# Nanobody mutations against a DUF3108 domain-containing protein

An exposed protein surface made mostly of β-strands poses a chemical problem: where nonpolar side chains lie among charged and polar ones, a binder must cover the former while compensating the latter for lost water. The target here, a DUF3108 domain-containing protein from a Gemmatimonadota bacterium, presented such a surface. All structures and outcomes below were computed, not measured.

Target sequence: MCFSKTMCSLLLTLPGGLYATGFGLPPEAAAAQVVDVDEGTFIVELDGRRMGTERFRIRRSGIGDNMRTIAQATLEIVEGGLGQTVQSGISTLGAGMSLDLYDVKVSAPSELSVLLERHGDRMVSVTSSETGVEEREYRQVQARTPTVLLDHFFAHHYFFITPYQAIGGTNLSVILPRPGGQSTGTLRMIGVEPLAFETVTVQAQRLELRLDGAVHEIWLDGQSRVLQVRIRSQGYLAQRITPPS

Starting nanobody: EVQLVESGGGLVQPGGSLRLSCAASGFIFSKYWMSWVRQAPGKGLEWVAVISLDGDETDYVDSVKGRFTISRDNAKKSLYLQMNSLRAEDTAVYYCARVGLSGWIPSPDNIEVRGQGTLVTVSS

Backbone model:
């Protein structure tokens, strides 16, 4: 029982405090903390049929140019009668979330992995499969065009393009790591509209990304967290089970 | 060429301590989560500990929590495992492993590269 506050407070006045001649606490406490940005589950539909789920978590650590935003996800879907489990991770740097590392592994029915790393002004991708190992290299297409990554069925990936949203539009260079390719897309801010969930309707900001002749529609909450992604020409829809609070 | 070289194993009595080290080369060390895994005699691989890129997040298998501490030094491209209060069941070959970002769910499928290992024997 801490009856005496004097005994509890003596630890605060021990030599560390007495030797604090302008000595402040080191910044390692701020650098050691990880902030949760978003976590949740999307229901994945293809051609109006529920195919499975995407579970994900986005975390942030560090500050300024050393800030890292990292997303990790597990996709479990059934396509063509075959179950597939896919795990992925993205690491980005800075407030603009500049792509640094991408890792994806398909565990079933056949093993496939892709590891993509930034090497200076290039992105190097190594794909490993049952048939062997393939290397690809991606270069920045245009000097002022941000390079981003989108992979199949990962709706949380669209979080990483949100820094580039603008009313007048922004050109993006988009890496498509499976099966491998790079295309230029245009991201535009469209407006705010209601988005219905099972028990609630929220106000969502809608963006459009035009890429390879398709329109990717993205719905965001007030903190730019992804609520829904739709690609009508591909029959793709991913919606959060529950909007984040 | 990616290389991971473990060291610091040996024979120690129960309750003792050891510090394992792993020297990494051939890749950009600071871009990868790193892990220690172990293989006890006649057993499969067990994930022991994992550490984030900058060392600000760690996790451990339940049997070693509070006794083992994973750490890294990115400037020296080195990974460490401080093992305290060692028990006979900690006897194993310990491996350093590079882990992809998809490794937030610990599994053998997330371990990409490991070295030769270093043997730890805890015995009276």
């Amino acid at each position: 029982m801490c009856f005496s506050k004097t005994m509890c407070s003596l630890l605060l006045t021990l030599p560390g405090g007495l030797y604090a001649t302008g000595f402040g606490l080191p910044p390692e406490a701020a650098a050691a903390q990880v902030v949760d940005v978003d976590e949740g589950t999307f229901i994945v539909e293809l051609d109006g049929r529920r195919m499975g789920t995407e579970r994900f978590r986005i975390r942030r650590s560090g500050i300024g140019d050393n800030m890292r935003t990292i997303a990790q996800a597990t996709l479990e879907i059934v396509e063509g009668g075959l179950g597939q489990t896919v795990q992925s991770g993205i690491s980005t740097l800075g407030a603009g979330m500049s792509l640094d590392l991408y890792d994806v592994k398909v565990s079933a029915p056949s093993e496939l992995s892709v590891l993509l790393e930034r090497h200076g002004d290039r992105m190097v991708s190594v794909t490993s499969s049952e048939t062997g190992v393939e290397e690809r290299e991606y270069r920045q297409v245009q000097a002022r065009t941000p390079t981003v990554l989108l992979d199949h069925f990962f709706a949380h990936h669209y979080f990483f393009i949100t820094p580039y949203q603008a009313i007048g539009g922004t050109n993006l260079s988009v890496i498509l790591p499976r099966p491998g390719g790079q295309s230029t897309g245009t991201l535009r801010m469209i407006g705010v509209e209601p988005l219905a969930f099972e028990t609630v309707t929220v106000q969502a900001q809608r963006l459009e990304l035009r890429l390879d002749g398709a329109v990717h529609e993205i719905w965001l909450d007030g903190q730019s967290r992804v609520l829904q992604v739709r690609i009508r020409s591909q029959g793709y829809l991913a919606q959060r089970i529950t909007p984040p609070s | 060429e990616v290389q991971l070289v473990e060291s610091g194993g040996g024979l120690v009595q129960p309750g003792g301590s050891l510090r394992l080290s792993c020297a990494a080369s051939g890749f950009i060390f600071s871009k990868y989560w790193m892990s220690w895994v172990r293989q006890a005699p006649g057993k499969g691989l067990e994930w022991v500990a994992v550490i984030s890129l900058d060392g600000d997040e760690t996790d451990y298998v339940d049997s070693v929590k509070g006794r083992f501490t994973i750490s890294r030094d990115n400037a020296k491209k080195s990974l460490y495992l401080q093992m305290n209060s060692l028990r006979a069941e900690d006897t194993a070959v310990y491996y350093c492993a590079r882990v992809g970002l998809s490794g937030w769910i610990p599994s053998p499928d997330n371990i990409e590269v490991r070295g030769q290992g270093t043997l730890v024997t805890v015995s009276s």

Residues are numbered sequentially along each chain, not by an antibody scheme. Each nanobody mutant was compared with the working design, the best variant up to that point.

## Tyr32 to Leu, Leu53 to Trp and Glu112 to Trp

These mutations fell in CDR1, CDR2 and CDR3, respectively. The starting nanobody could not be placed reliably on the target, so its contacts were unknown. Predicted affinity fell. The mutant's placement was also uncertain, leaving no structural explanation.

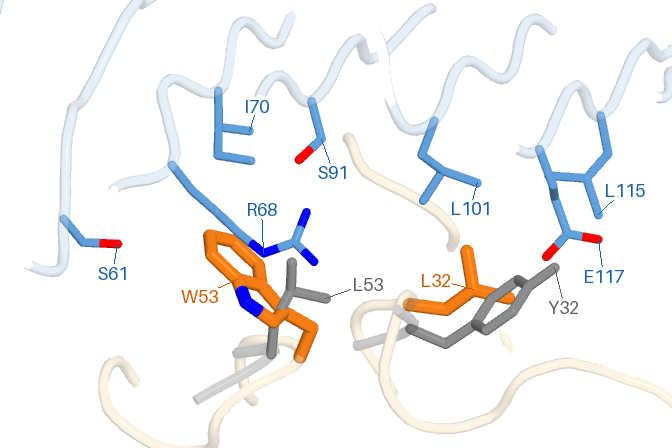
Leu53 to Trp and Tyr32 to Leu near target Arg68, Ile70 and Leu115, with old side chains gray, new ones orange and target residues blue. In every panel, a dashed line is a polar contact in that particular model; the text goes by what most predictions agree on, which may be fewer bonds.

## Asp56 to Asn

This mutation neutralized a CDR2 residue with unknown partners while preserving its shape. Predicted affinity was essentially unchanged, and the binding mode remained unresolved.

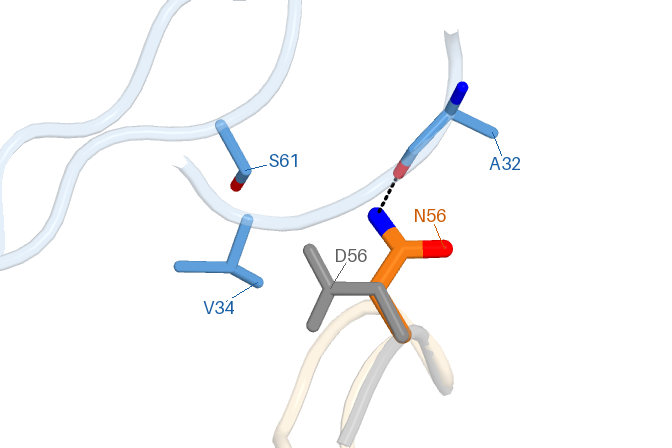
Asp56 to Asn near target Ala32, Val34 and Ser61, with the old binder overlaid on the new pose.

## Glu57 to Asp, Asp109 to Ser and Asn110 to Tyr

A CDR2 acid was shortened, while CDR3 lost a charge and gained a ring, all at positions without assigned contacts. The combination was computed to be unfavorable. No dependable structure showed why.

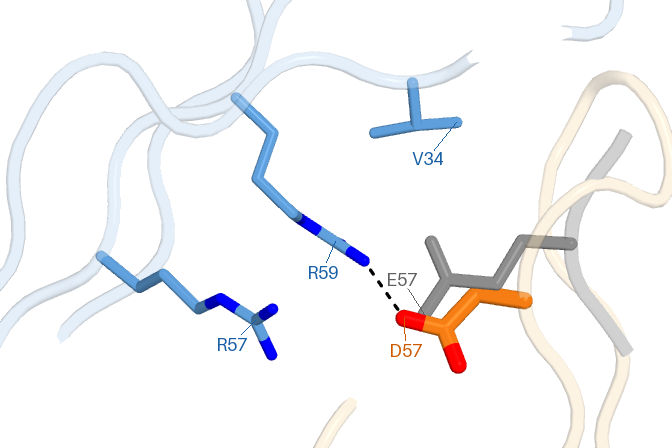
Glu57 to Asp with target Val34, Arg57 and Arg59.

## Ser30 to Glu

A negative charge replaced a CDR1 serine whose surroundings were uncertain. Predicted affinity held about level, and the nanobody still lacked a clear orientation.

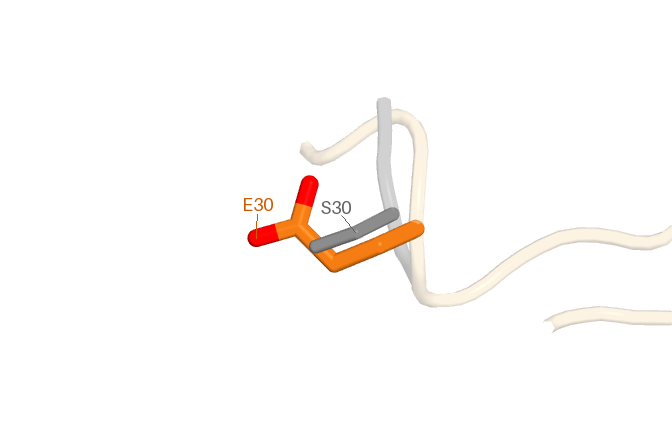
Ser30 to Glu, with no target residue close enough to draw.

## Lys31 to Arg, Ser102 to Asn and Trp104 to Asn

CDR1 kept its positive charge, and two CDR3 residues, neither with known partners, became amides. These mutations were predicted to weaken binding, but no reliable contacts identified a cause.

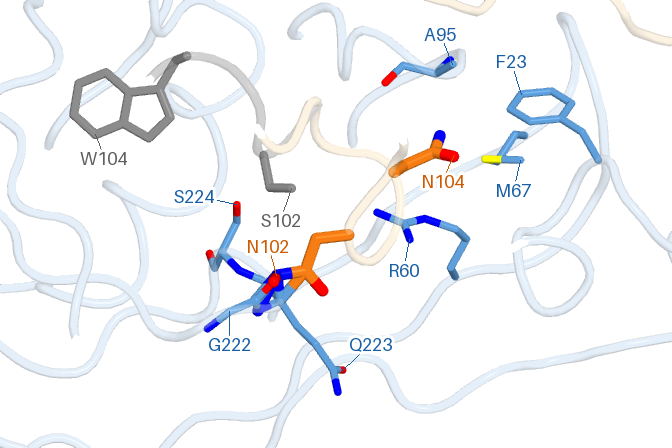
Trp104 to Asn and Ser102 to Asn near target Phe23, Arg60 and Met67, with the old binder overlaid on the new pose.

## Gly100 to Thr

A branched side chain was added at a CDR3 glycine with no established contacts. Predicted affinity stayed about the same, and glycine was retained. Thr100 only grazed target Asp103.

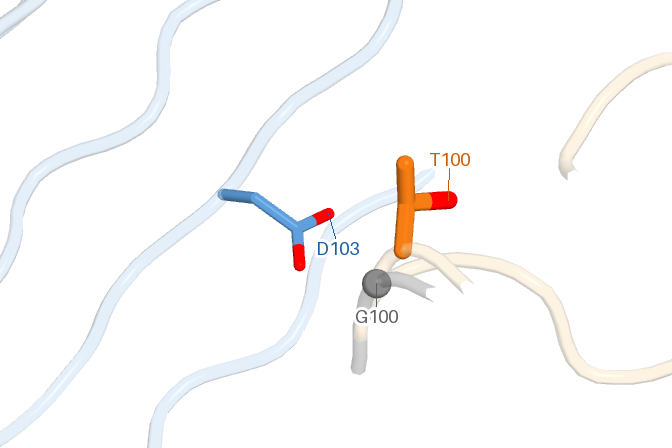
Gly100 to Thr beside target Asp103.

## Asp54 to Leu, Glu57 to Asp and Leu101 to Asp

CDR2 lost one acid and had another shortened, while CDR3 gained one. The original contacts were undetermined. The set was predicted to destabilize the complex, for reasons the uncertain structure could not reveal. The starting nanobody remained the working design.

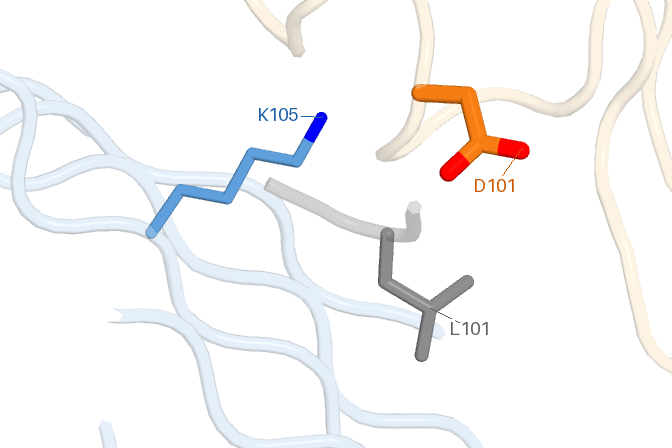
Leu101 to Asp near target Lys105, with the old binder overlaid on the new pose.

## Glu112 to Gln

This CDR3 acid, with no assignable partners, became an amide of similar size. Predicted affinity rose greatly, and the mutant became the working design.

The nanobody now adopted a well-defined pose, with Gln112 lightly touching target Asp103 and Leu115. Removing a negative charge near that aspartate probably relieved repulsion. Trp112 had also removed the charge, but it was bulkier and came with two other mutations.

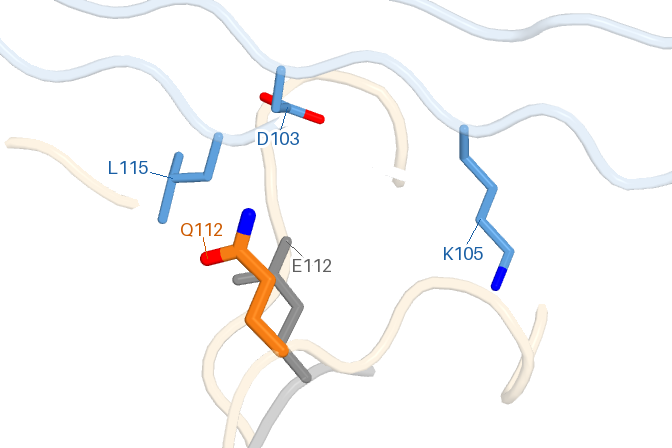
Glu112 to Gln with target Asp103, Lys105 and Leu115.

## Trp33 to Phe

Trp33 in CDR1 brushed target Arg57 and Gln72. With a smaller ring there, predicted affinity was similar, and the mutation was not kept.

Phe33 grazed target Ile70 and Gln72 in a shifted pose. Binder Lys31 and Tyr32 gained packing against target Glu117, while binder Glu57 and Trp104 lost their interactions with target Arg57. Gains and losses may have canceled.

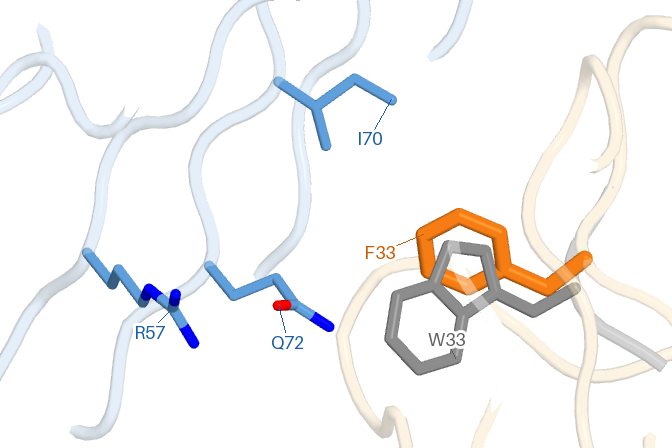
Trp33 to Phe near target Arg57, Ile70 and Gln72.

## Gly100 to Tyr

Gly100, in marginal contact with target Asp103, received a large aromatic side chain. The mutation was computed to be unfavorable.

Tyr100 lay against target Asp103, Lys105 and Ser113, but the pose moved. Although CDR1 gained contacts, binder Leu101 lost its packing with target Leu101. The ring may have been too bulky to leave CDR3 properly seated.

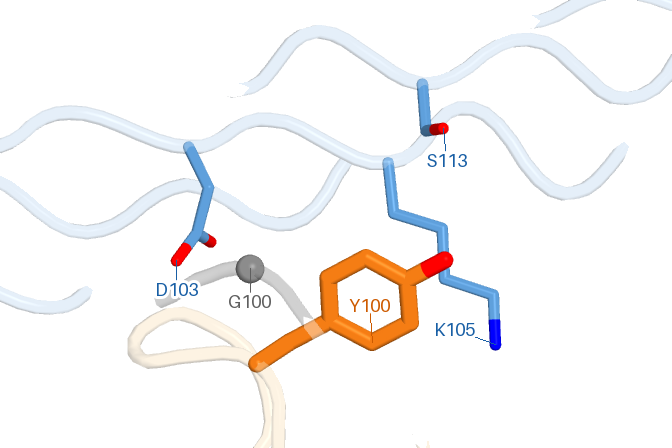
Gly100 to Tyr with target Asp103, Lys105 and Ser113.

## Ser102 to Glu

Ser102 in CDR3 rested against target Gln87 and Ser88 and hydrogen-bonded to target Asp103 through both backbone and side chain. Glutamate was predicted to weaken binding severely.

The backbone bond survived, but the side-chain bond gave way to a carboxylate close to target Asp103. Repulsion between the acids was the likely cause.

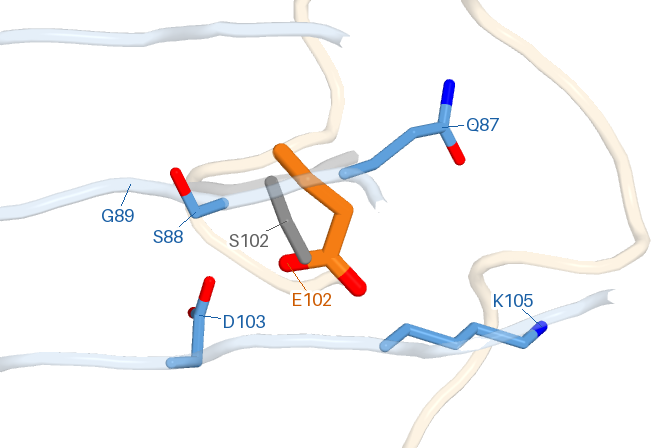
Ser102 to Glu among target Gln87, Ser88, Asp103 and Lys105.

## Trp104 to Phe

Trp104 in CDR3 packed against target Arg57 and Gln72. With phenylalanine, predicted affinity was lower. The new ring kept both partners and added target Arg55, Phe56 and Ala73, so the contacts did not explain the loss.

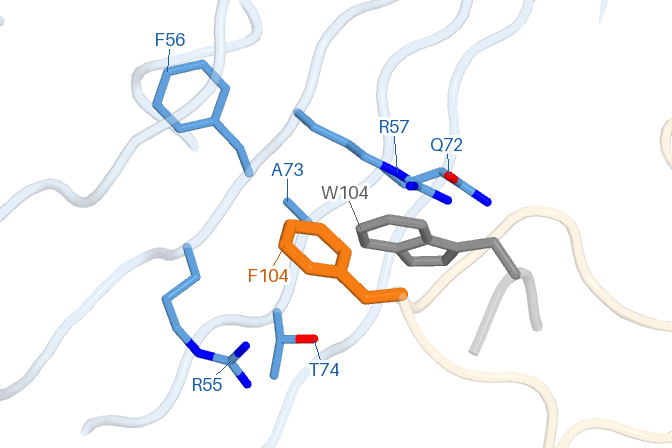
Trp104 to Phe near target Arg55, Arg57 and Gln72, with the old binder overlaid on the new pose.

## Trp33 to Phe, Asp56 to Ser and Ser102 to Phe

Trp33 skimmed target Arg57 and Gln72, Asp56 lay against target Val34, and Ser102 hydrogen-bonded to target Asp103. Together, the mutations were predicted to stabilize the complex, and all three entered the working design.

Phe33 packed against target Ile70, while Ser56 made only light contacts. Phe102 gave up serine's hydrogen bonds but covered target Gln87, Ser88, Asp103 and Lys105. Elsewhere, CDR1 gained contacts, and interactions with target Arg57 were lost. Broader aromatic packing may have helped, although no single mutation could be credited.

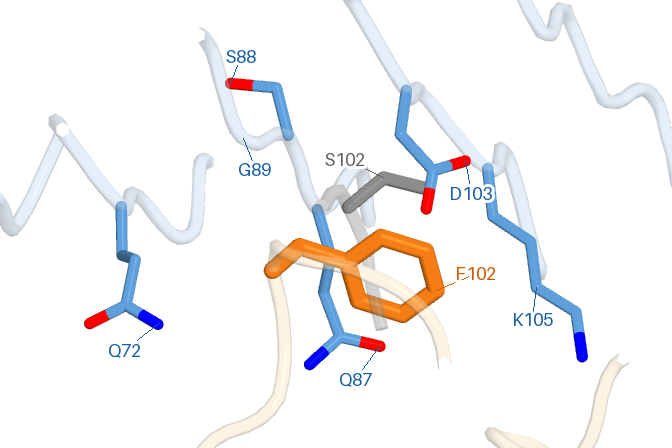
Ser102 to Phe with target Gln87, Ser88, Asp103 and Lys105.

## Ser56 to Asn, Leu101 to Phe and Phe102 to Asn

Ser56 brushed target Ala31, Val34 and Ser61. Binder Leu101 lay over target Gly89, Ile90 and Ser91, and Phe102 covered the neighboring patch. Predicted affinity fell sharply.

The pose shifted. Phe101 kept leucine's contacts and added target Leu101, while Asn102 hydrogen-bonded to target Asp103 but no longer reached target Lys105. Crowding at position 101 or loss of the ring at 102 could have been responsible.

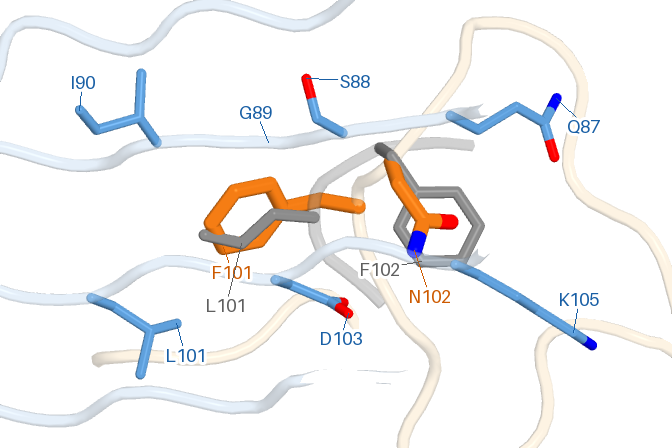
Leu101 to Phe and Phe102 to Asn near target Gly89, Ile90, Asp103 and Lys105.

## Ser30 to Thr

Ser30, which grazed target Arg68, gained a methyl group. Predicted affinity hardly moved, and serine stayed. Thr30 made the same faint contact, consistent with a peripheral position.

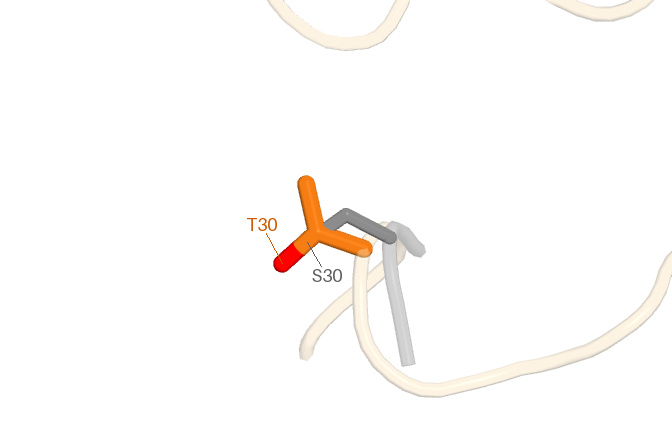
Ser30 to Thr, with no target residue near enough to be shown.

## Gly100 to Ala

Gly100 still made only slight contact with target Asp103. Alanine was predicted to strengthen binding and joined the working design.

Ala100 itself touched that aspartate just as lightly, but its neighbors gained interactions. Binder Leu101 packed against target Asp103, Phe102 reached target Val104, and the Gly103 backbone hydrogen-bonded to target Gln72. A methyl group may have steadied the loop where the larger threonine and tyrosine, tested in earlier backgrounds, fitted less well.

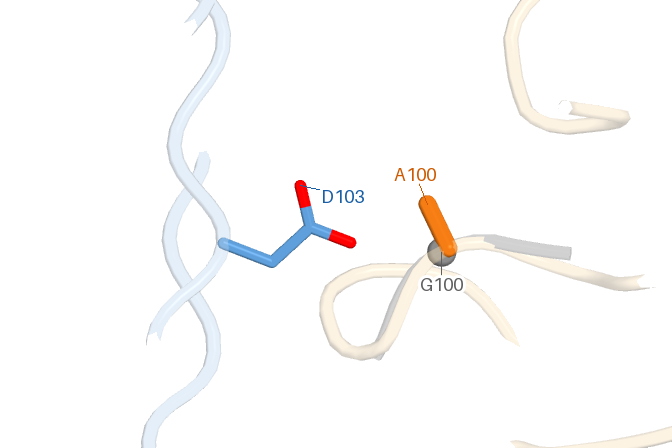
Gly100 to Ala beside target Asp103.

## Ser56 to Asp, Ile105 to Arg and Asp109 to Ser

Ser56 skimmed target Ala32, Val34 and Ser61, binder Ile105 had no persistent partner, and the Asp109 backbone hydrogen-bonded to target Lys105. Predicted affinity was about equal, so the working design stood.

Ser109 preserved the backbone bond, Arg105 found no steady contact, and Asp56 grazed target Ser61, which lost its hydrogen bond to binder Asp54. The mutated side chains probably contributed little, though opposing effects could not be excluded.

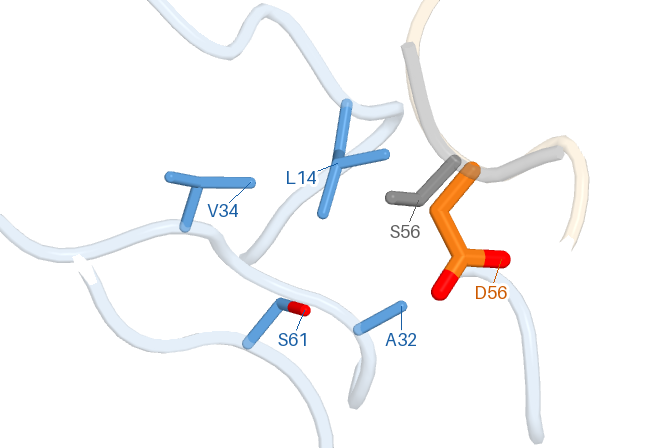
Ser56 to Asp near target Ala32, Val34 and Ser61.

## The final design

The best variant carried Trp33 to Phe, Asp56 to Ser, Gly100 to Ala, Ser102 to Phe and Glu112 to Gln. Its predicted affinity was far higher than the starting nanobody's, and its interface was modelled with confidence.

Final sequence: EVQLVESGGGLVQPGGSLRLSCAASGFIFSKYFMSWVRQAPGKGLEWVAVISLDGSETDYVDSVKGRFTISRDNAKKSLYLQMNSLRAEDTAVYYCARVALFGWIPSPDNIQVRGQGTLVTVSS

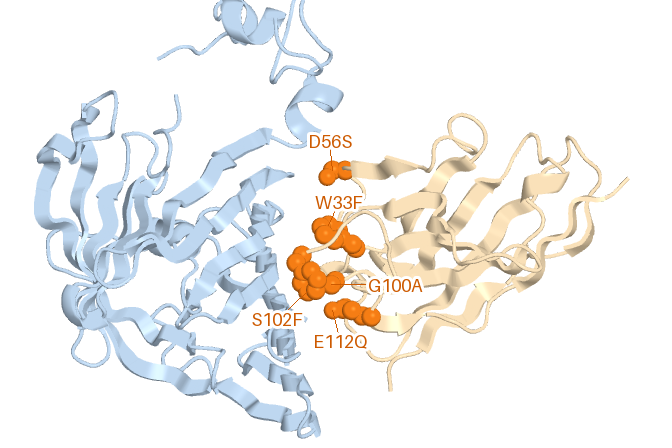
The final complex, with the target pale blue, the binder pale orange and side chains that differ from the start as orange spheres.

## What this target wants from a binder

The predictions favored a CDR3 fitted closely around target Asp103. This meant a neutral glutamine at binder position 112, which hydrogen-bonded to that aspartate in the final complex, and a small alanine at 100. Leucine at 101 and phenylalanine at 102 supplied packing across the strands, although neither was tested alone. Backbone hydrogen bonds tied the loop to target Gln72, Asp103 and Lys105, and tryptophan was preferred to phenylalanine at binder position 104.

The other loops supplied nonpolar surface and complementary polar groups. In CDR1, Ile28 lay against target Glu117 and His119, Lys31 formed a salt bridge with target Asp100, and Tyr32 covered target Leu101 and Leu115 while hydrogen-bonding to target Glu117. In CDR2, Leu53 met target Arg68 and Ile70, Asp54 hydrogen-bonded to target Ser61, and Glu57 paired with target Arg59. Binder positions 30 and 56 appeared tolerant.

Above all, the predictions favored avoiding acids at binder positions 102 and 112, beside target Asp103, and avoiding a bulky ring at position 100.